Q: How does a small protein grip a helix whose exposed leucines, isoleucine and methionine lie among charged side chains? That is the problem at this site on sex-regulated protein janus-A from Drosophila simulans.

The target is: MNRFQLLSKGLRLIHKMSEEALAGVPLVHISPEGIFKYVMINVIDGGDASKAVIRGFADCTWHADIFEREEEVFKKLGLRAECPGGGRIEHNPDKKYLKVYGYSQGFGKADHAQTKRILATKYPDYTIEISDEGY

The starting binder, a three-helix minibinder of 70 residues, is: GLTGREELYLAEARKEYNAILKALEDLQAEHPPGSPEAQQIERIVEQMKDNKALFIRILFEEIKRIRGDQ

Here is the predicted structure of the unmutated complex.
Amino acid sequence: MNRFQLLSKGLRLIHKMSEEALAGVPLVHISPEGIFKYVMINVIDGGDASKAVIRGFADCTWHADIFEREEEVFKKLGLRAECPGGGRIEHNPDKKYLKVYGYSQGFGKADHAQTKRILATKYPDYTIEISDEGY
Amino acid sequence: GLTGREELYLAEARKEYNAILKALEDLQAEHPPGSPEAQQIERIVEQMKDNKALFIRILFEEIKRIRGDQ
Repeated sequence: MNRFQLLSKGLRLIHKMSEEALAGVPLVHISPEGIFKYVMINVIDGGDASKAVIRGFADCTWHADIFEREEEVFKKLGLRAECPGGGRIEHNPDKKYLKVYGYSQGFGKADHAQTKRILATKYPDYTIEISDEGY
Repeated sequence: GLTGREELYLAEARKEYNAILKALEDLQAEHPPGSPEAQQIERIVEQMKDNKALFIRILFEEIKRIRGDQ
């Protein structure tokens, strides 16, 4: 295989690597309980395919802290990230209950109906309430 | 475990990984340090090194698919 063929294959396989990486990104990673901020993140591979994921952590003070922390993880995998919005999640595991509400002042309001659909993939036995009110 | 054929495919995948990496490193060296071209290639090289096992797995699966379709 000549140098041009090796380089062309290398670039094609880097794209494939990012596809495999995207497939492995969890749809949901949130704190196991409590009330905390969350963001929706569009994670994008080298071929512009994307996956919307939910991230929310009780130890992050700002929506931007959540996004920047996750963006660093995705960057190492050859992935890009965009934040279309955020809000808050109330997670009550004892009652199998999630509430999705509010907005991010910096990123805007996430599509909470979409967030509910994504959360249901990890919490299929939960009652998941959405609200367009609150902060 | 891997079969004897799969061990040969894996060895081929490792050899091909090294050849691609060398071609990229040689191309990087042909550009001025810090140039946009050198920086782009450097990022690709870093991704390959940071994700070596995944890259080799992808090569292995491609070789296996091509050889298994005969």

A: It has to cover nonpolar surface while accommodating the charges alongside. Every structure here, and every gain, loss or tie, is computed rather than measured.

Q: In which direction do the binder changes I20R and E62Q together push predicted binding?

A: Downward, so the start remains the running best. I20 on helix 1 rests against target K9, and E62 on helix 3 pairs with target R12; the variant has no reliable placement. Adding positive charge near a lysine and removing a salt bridge could both hurt, but this step cannot separate them.

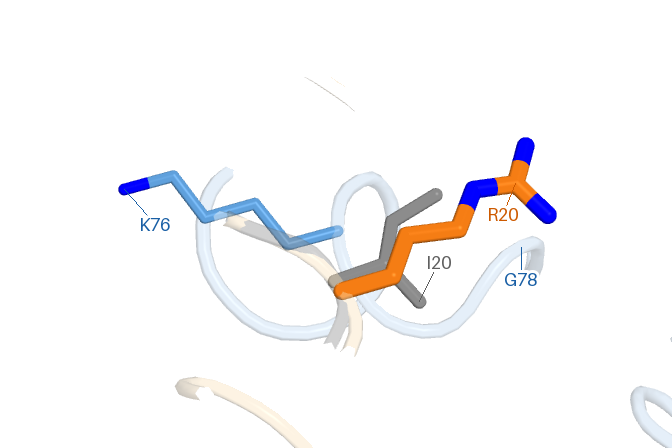
I20R is shown near target K76 and G78, with the old binder laid onto the new pose, the old side chain gray, the new one orange and target residues blue. These views use one predicted model apiece and draw its polar contacts as dashes; the text follows the consensus of the predictions, so the two can differ.

Q: Rate N18H: is it predicted to help, hurt or be neutral?

A: Neutral, and it is not kept. Neither side chain at this helix 1 position holds a contact with the target. New contacts appear elsewhere, without evident benefit.

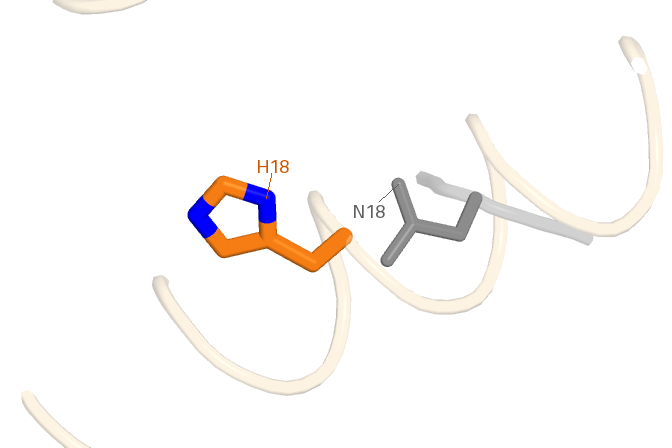
N18H is shown with no target residue close enough to draw.

Q: Would Q47L be expected to bind any differently from the running best?

A: Yes, more strongly, and it is carried forward. The helix 2 glutamine only grazes target I14, M17, K75 and G78, whereas leucine settles against I14, M17 and G78. A hydrocarbon probably suits this largely nonpolar patch better than an amide.

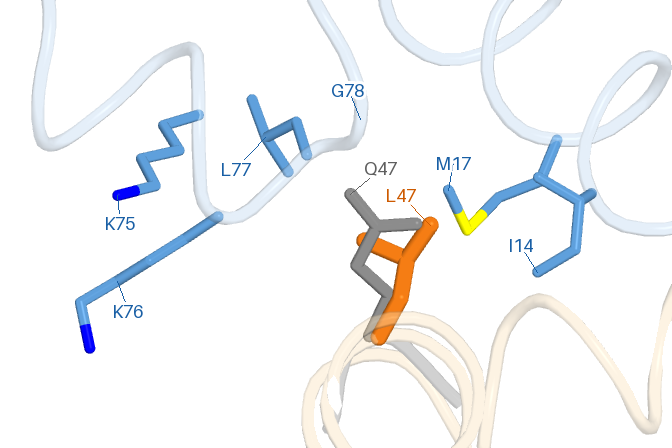
Q47L is shown with target I14, M17, K75, K76, L77 and G78.

Q: Which way does N51I move modelled binding?

A: Sharply downward, so N51 stays. In the running best, this loop asparagine touches target M17 and hydrogen-bonds to the backbone of K76. Isoleucine meets target I14 and K76 in a different pose. Its side chain cannot form that hydrogen bond, which may explain the loss.

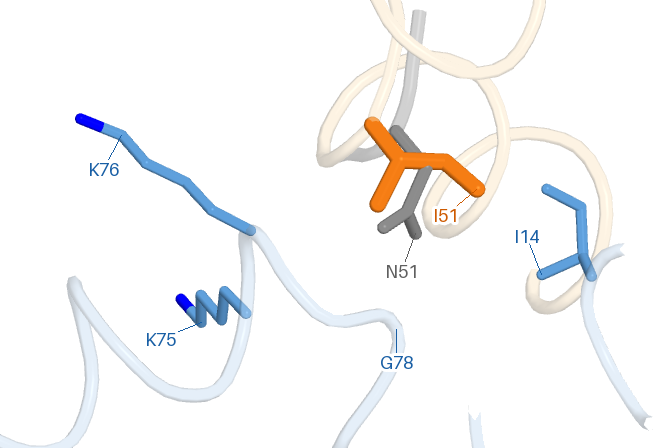
N51I is shown with target I14, K75, K76 and G78, the old binder laid onto the new pose.

Q: How do the predictions rate E30D?

A: Neutral, and E30 stays. The shorter aspartate on helix 1 keeps the salt bridge to target R3 and also lies against it, while contacts around target L6 and L7 reshuffle. Either acid seems to serve.

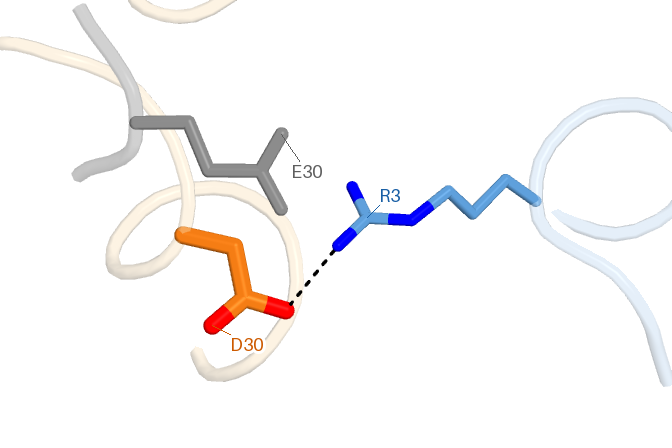
E30D is shown with target R3.

Q: Would L47D alter predicted binding?

A: Yes, it is expected to be far weaker, and the change is dropped. Leucine's fit against target I14, M17 and G78 gives way to an uncertain pose. Stripping water from a carboxylate to bury it there is probably too costly.

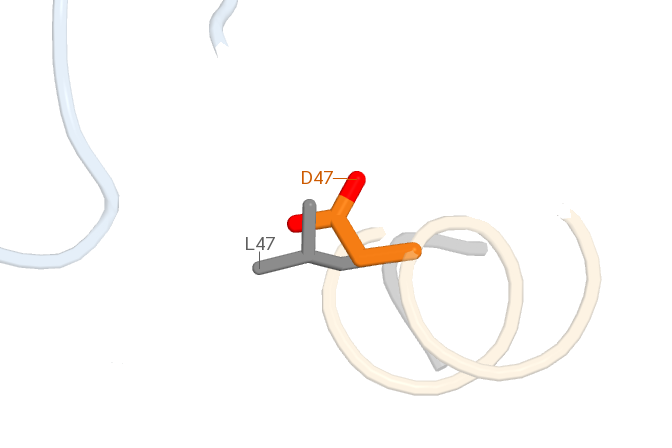
L47D is shown with the old binder laid onto the new pose and no target residue close enough to draw.

Q: Where do N51W and F55W together send predicted binding?

A: Far downward, and neither is kept. Binder N51 bonds to the target's K76 backbone, and F55 on helix 3 covers target L13, I14 and M17. With two tryptophans, no dependable pose emerges. Crowding is plausible, though neither change can be blamed alone.

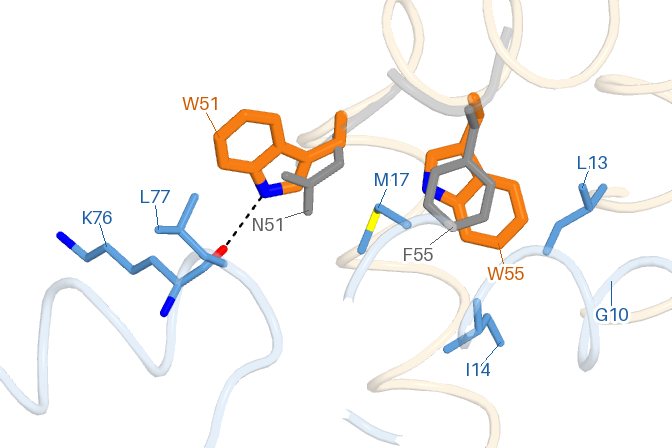
N51W and F55W are shown with target G10, L13, I14, M17, K76 and L77.

Q: Is L47E predicted to help, hurt or do neither?

A: It hurts badly, so leucine stays. The packing against target I14, M17 and G78 is replaced by no trustworthy arrangement. Glutamate reaches farther than aspartate yet also fares poorly, which points to charge more than length.

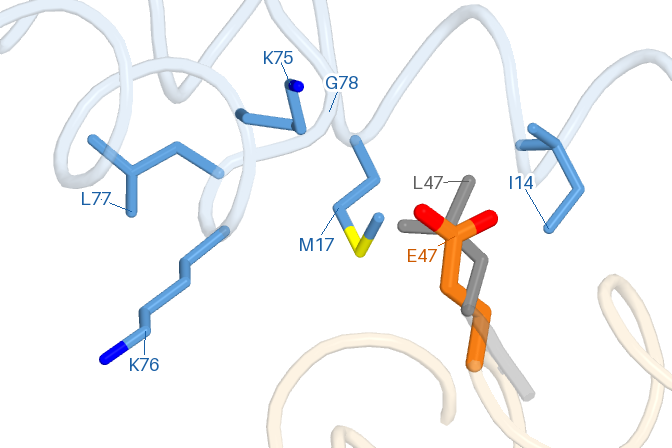
L47E is shown with target I14, M17, K75, K76, L77 and G78.

Q: Would N51H bind any differently in the predictions?

A: No, essentially no differently, and N51 stays. Histidine preserves both the contact with target M17 and the hydrogen bond to the K76 backbone, although binder R57 and I58 lose contacts. Set beside isoleucine, this suggests that the hydrogen bond matters.

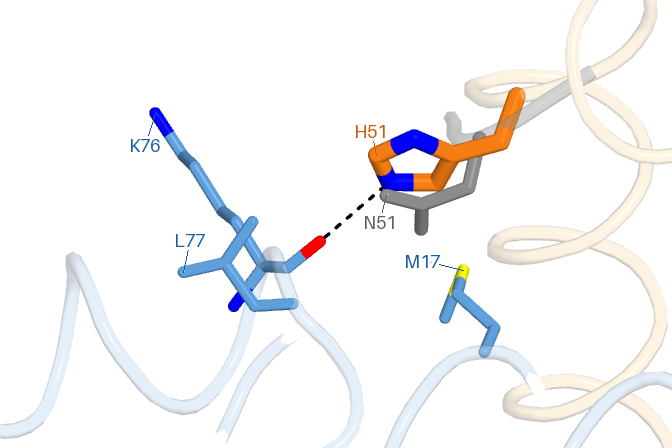
N51H is shown with target M17, K76 and L77.

Q: In which direction do E30K and L47E push computed binding?

A: Steeply downward, and both are discarded. Binder E30 pairs with target R3 and L47 covers the patch around target I14, but the variant cannot be placed with confidence. Lysine might repel R3, yet L47E alone already causes a large drop, so E30K's share is unknown.

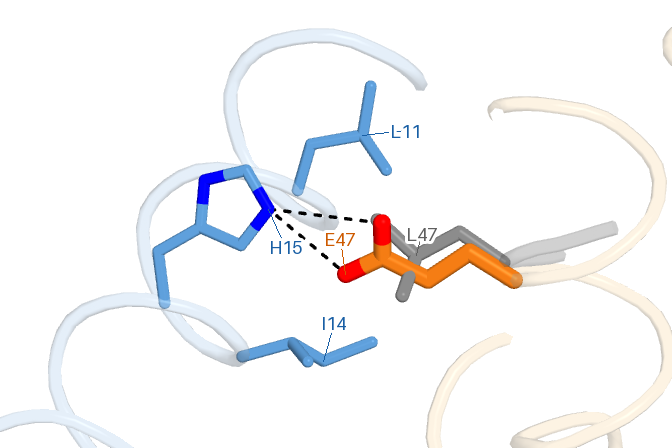
L47E is shown with target L11, I14 and H15, the old binder laid onto the new pose.

Q: What is the predicted verdict on L47I?

A: It hurts, so L47 remains. Isoleucine still touches target I14 and M17 but misses G78, and contacts shift along helices 1 and 2. Shape apparently counts as well as hydrophobicity: isoleucine branches closer to the backbone and may fill this space less well.

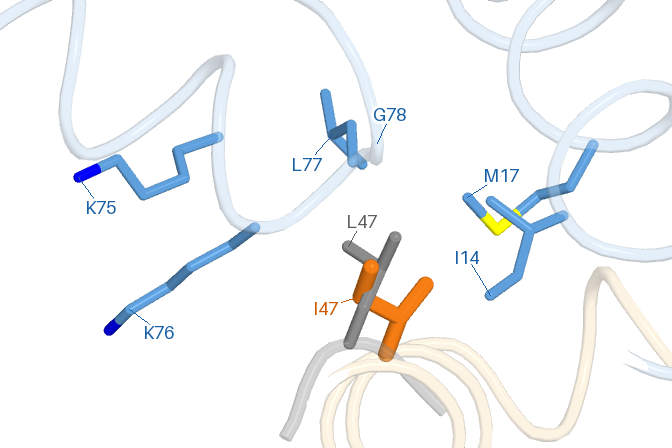
L47I is shown with target I14, M17, K75, K76, L77 and G78.

Q: Would L24F be expected to bind differently from the running best?

A: Yes, more strongly, and it joins L47 in the running best. Leucine on helix 1 reaches only target L7, while phenylalanine spans L7, G10 and L11. Glycine has no side chain, so G10 likely leaves a hollow that the ring can cover.

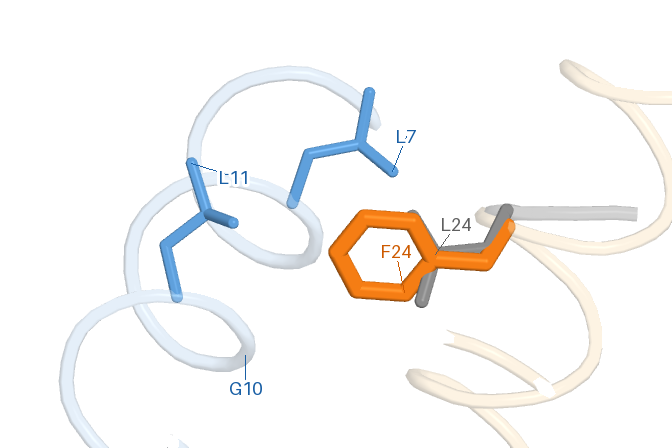
L24F is shown with target L7, G10 and L11.

Q: Which way do F24N and E30W take predicted binding?

A: A long way down, and neither is retained. The step removes both the ring lying on target L7, G10 and L11 and the acid paired with target R3, leaving no convincing pose. Either loss could contribute.

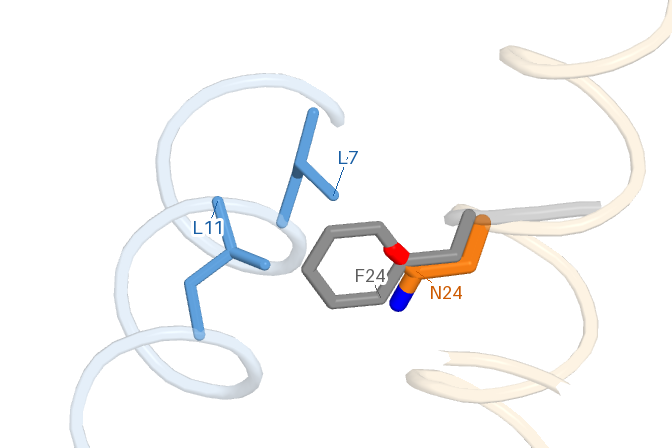
F24N is shown with target L7 and L11, the old binder laid onto the new pose.

Q: Rate I44Y with F55A: helps, hurts or neutral?

A: The pair is predicted to help, and both are carried forward. On helix 2, I44 touches target I14, and tyrosine adds L11. On helix 3, alanine keeps phenylalanine's contacts with target L13 and M17 but gives up I14, while binder I20 gains target G10. Shifting bulk between helices may improve the fit, but neither change is tested alone.

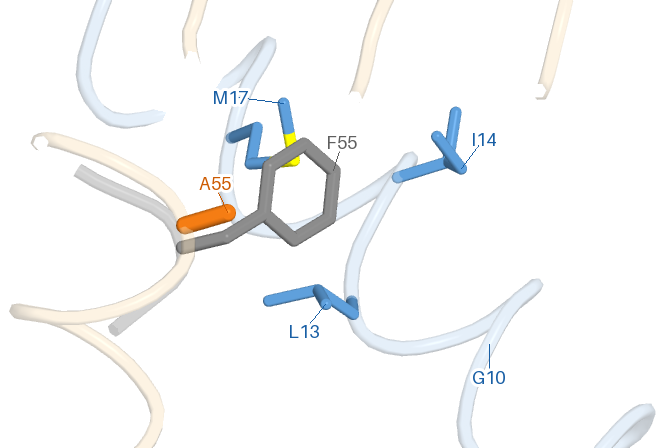
F55A is shown with target G10, L13, I14 and M17.

Q: Would L27Q make any difference to modelled binding?

A: Essentially none, so L27 stays. Glutamine on helix 1 keeps leucine's contact with target L7 and adds a hydrogen bond to R3, amid small shifts elsewhere. That bond may simply replace one with water, for little net gain.

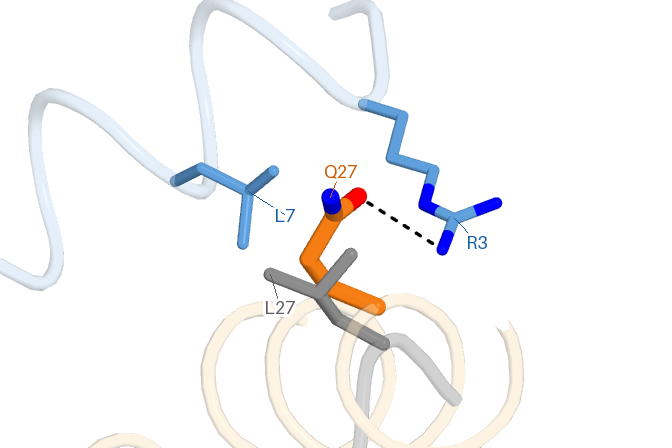
L27Q is shown with target R3 and L7.

Q: In which direction do E16W and Y44F push predicted binding?

A: Nowhere; it stays about level, and neither is kept. Tryptophan on helix 1 trades glutamate's salt bridge to target K9 for packing across M1, L6 and K9. Phenylalanine touches target L11 and I14 just as tyrosine does. The hydroxyl may be dispensable, although the two changes could offset each other.

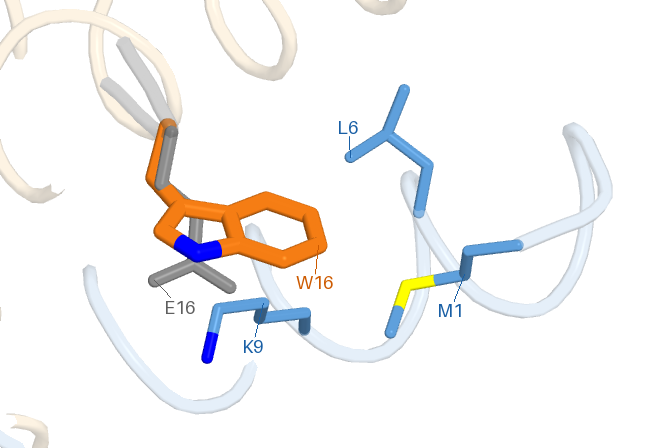
E16W is shown with target M1, L6 and K9.

Q: Which design ranks highest overall?

A: The one carrying L24F, I44Y, Q47L and F55A. It is predicted to bind far better than the start, with a confidently modelled interface.

Its sequence is: GLTGREELYLAEARKEYNAILKAFEDLQAEHPPGSPEAQQIERYVELMKDNKALAIRILFEEIKRIRGDQ

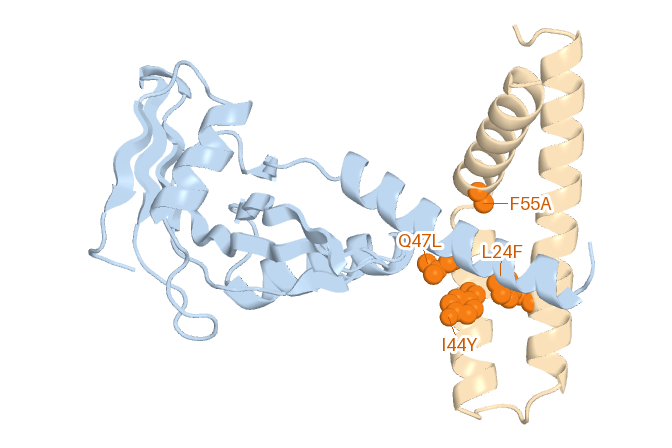
The whole final complex is shown with the target pale blue, the binder pale orange and the side chains that differ from the start as orange spheres.

Q: What does this target want from a binder?

A: The predictions favor well-shaped nonpolar cover along target L7, G10, L11, L13, I14 and M17. The clearest preferences are binder leucine at 47, against target I14 and G78, and phenylalanine at 24, over target G10. An aromatic residue at binder 44 with alanine at 55 is favored as a pair, and position 51 appears to suit asparagine or histidine, which can hydrogen-bond to the target's K76 backbone.

Around that core, binder E16 and E62 pair with target K9, binder E30 with target R3, and binder R57 with target E20. This rim tolerates some variation, including aspartate at 30 and glutamine at nearby 27.

The predictions disfavor acids or isoleucine at binder 47 and isoleucine at 51. They also disfavor I20R with E62Q, N51W with F55W, and F24N with E30W, though those warnings apply only to the pairs.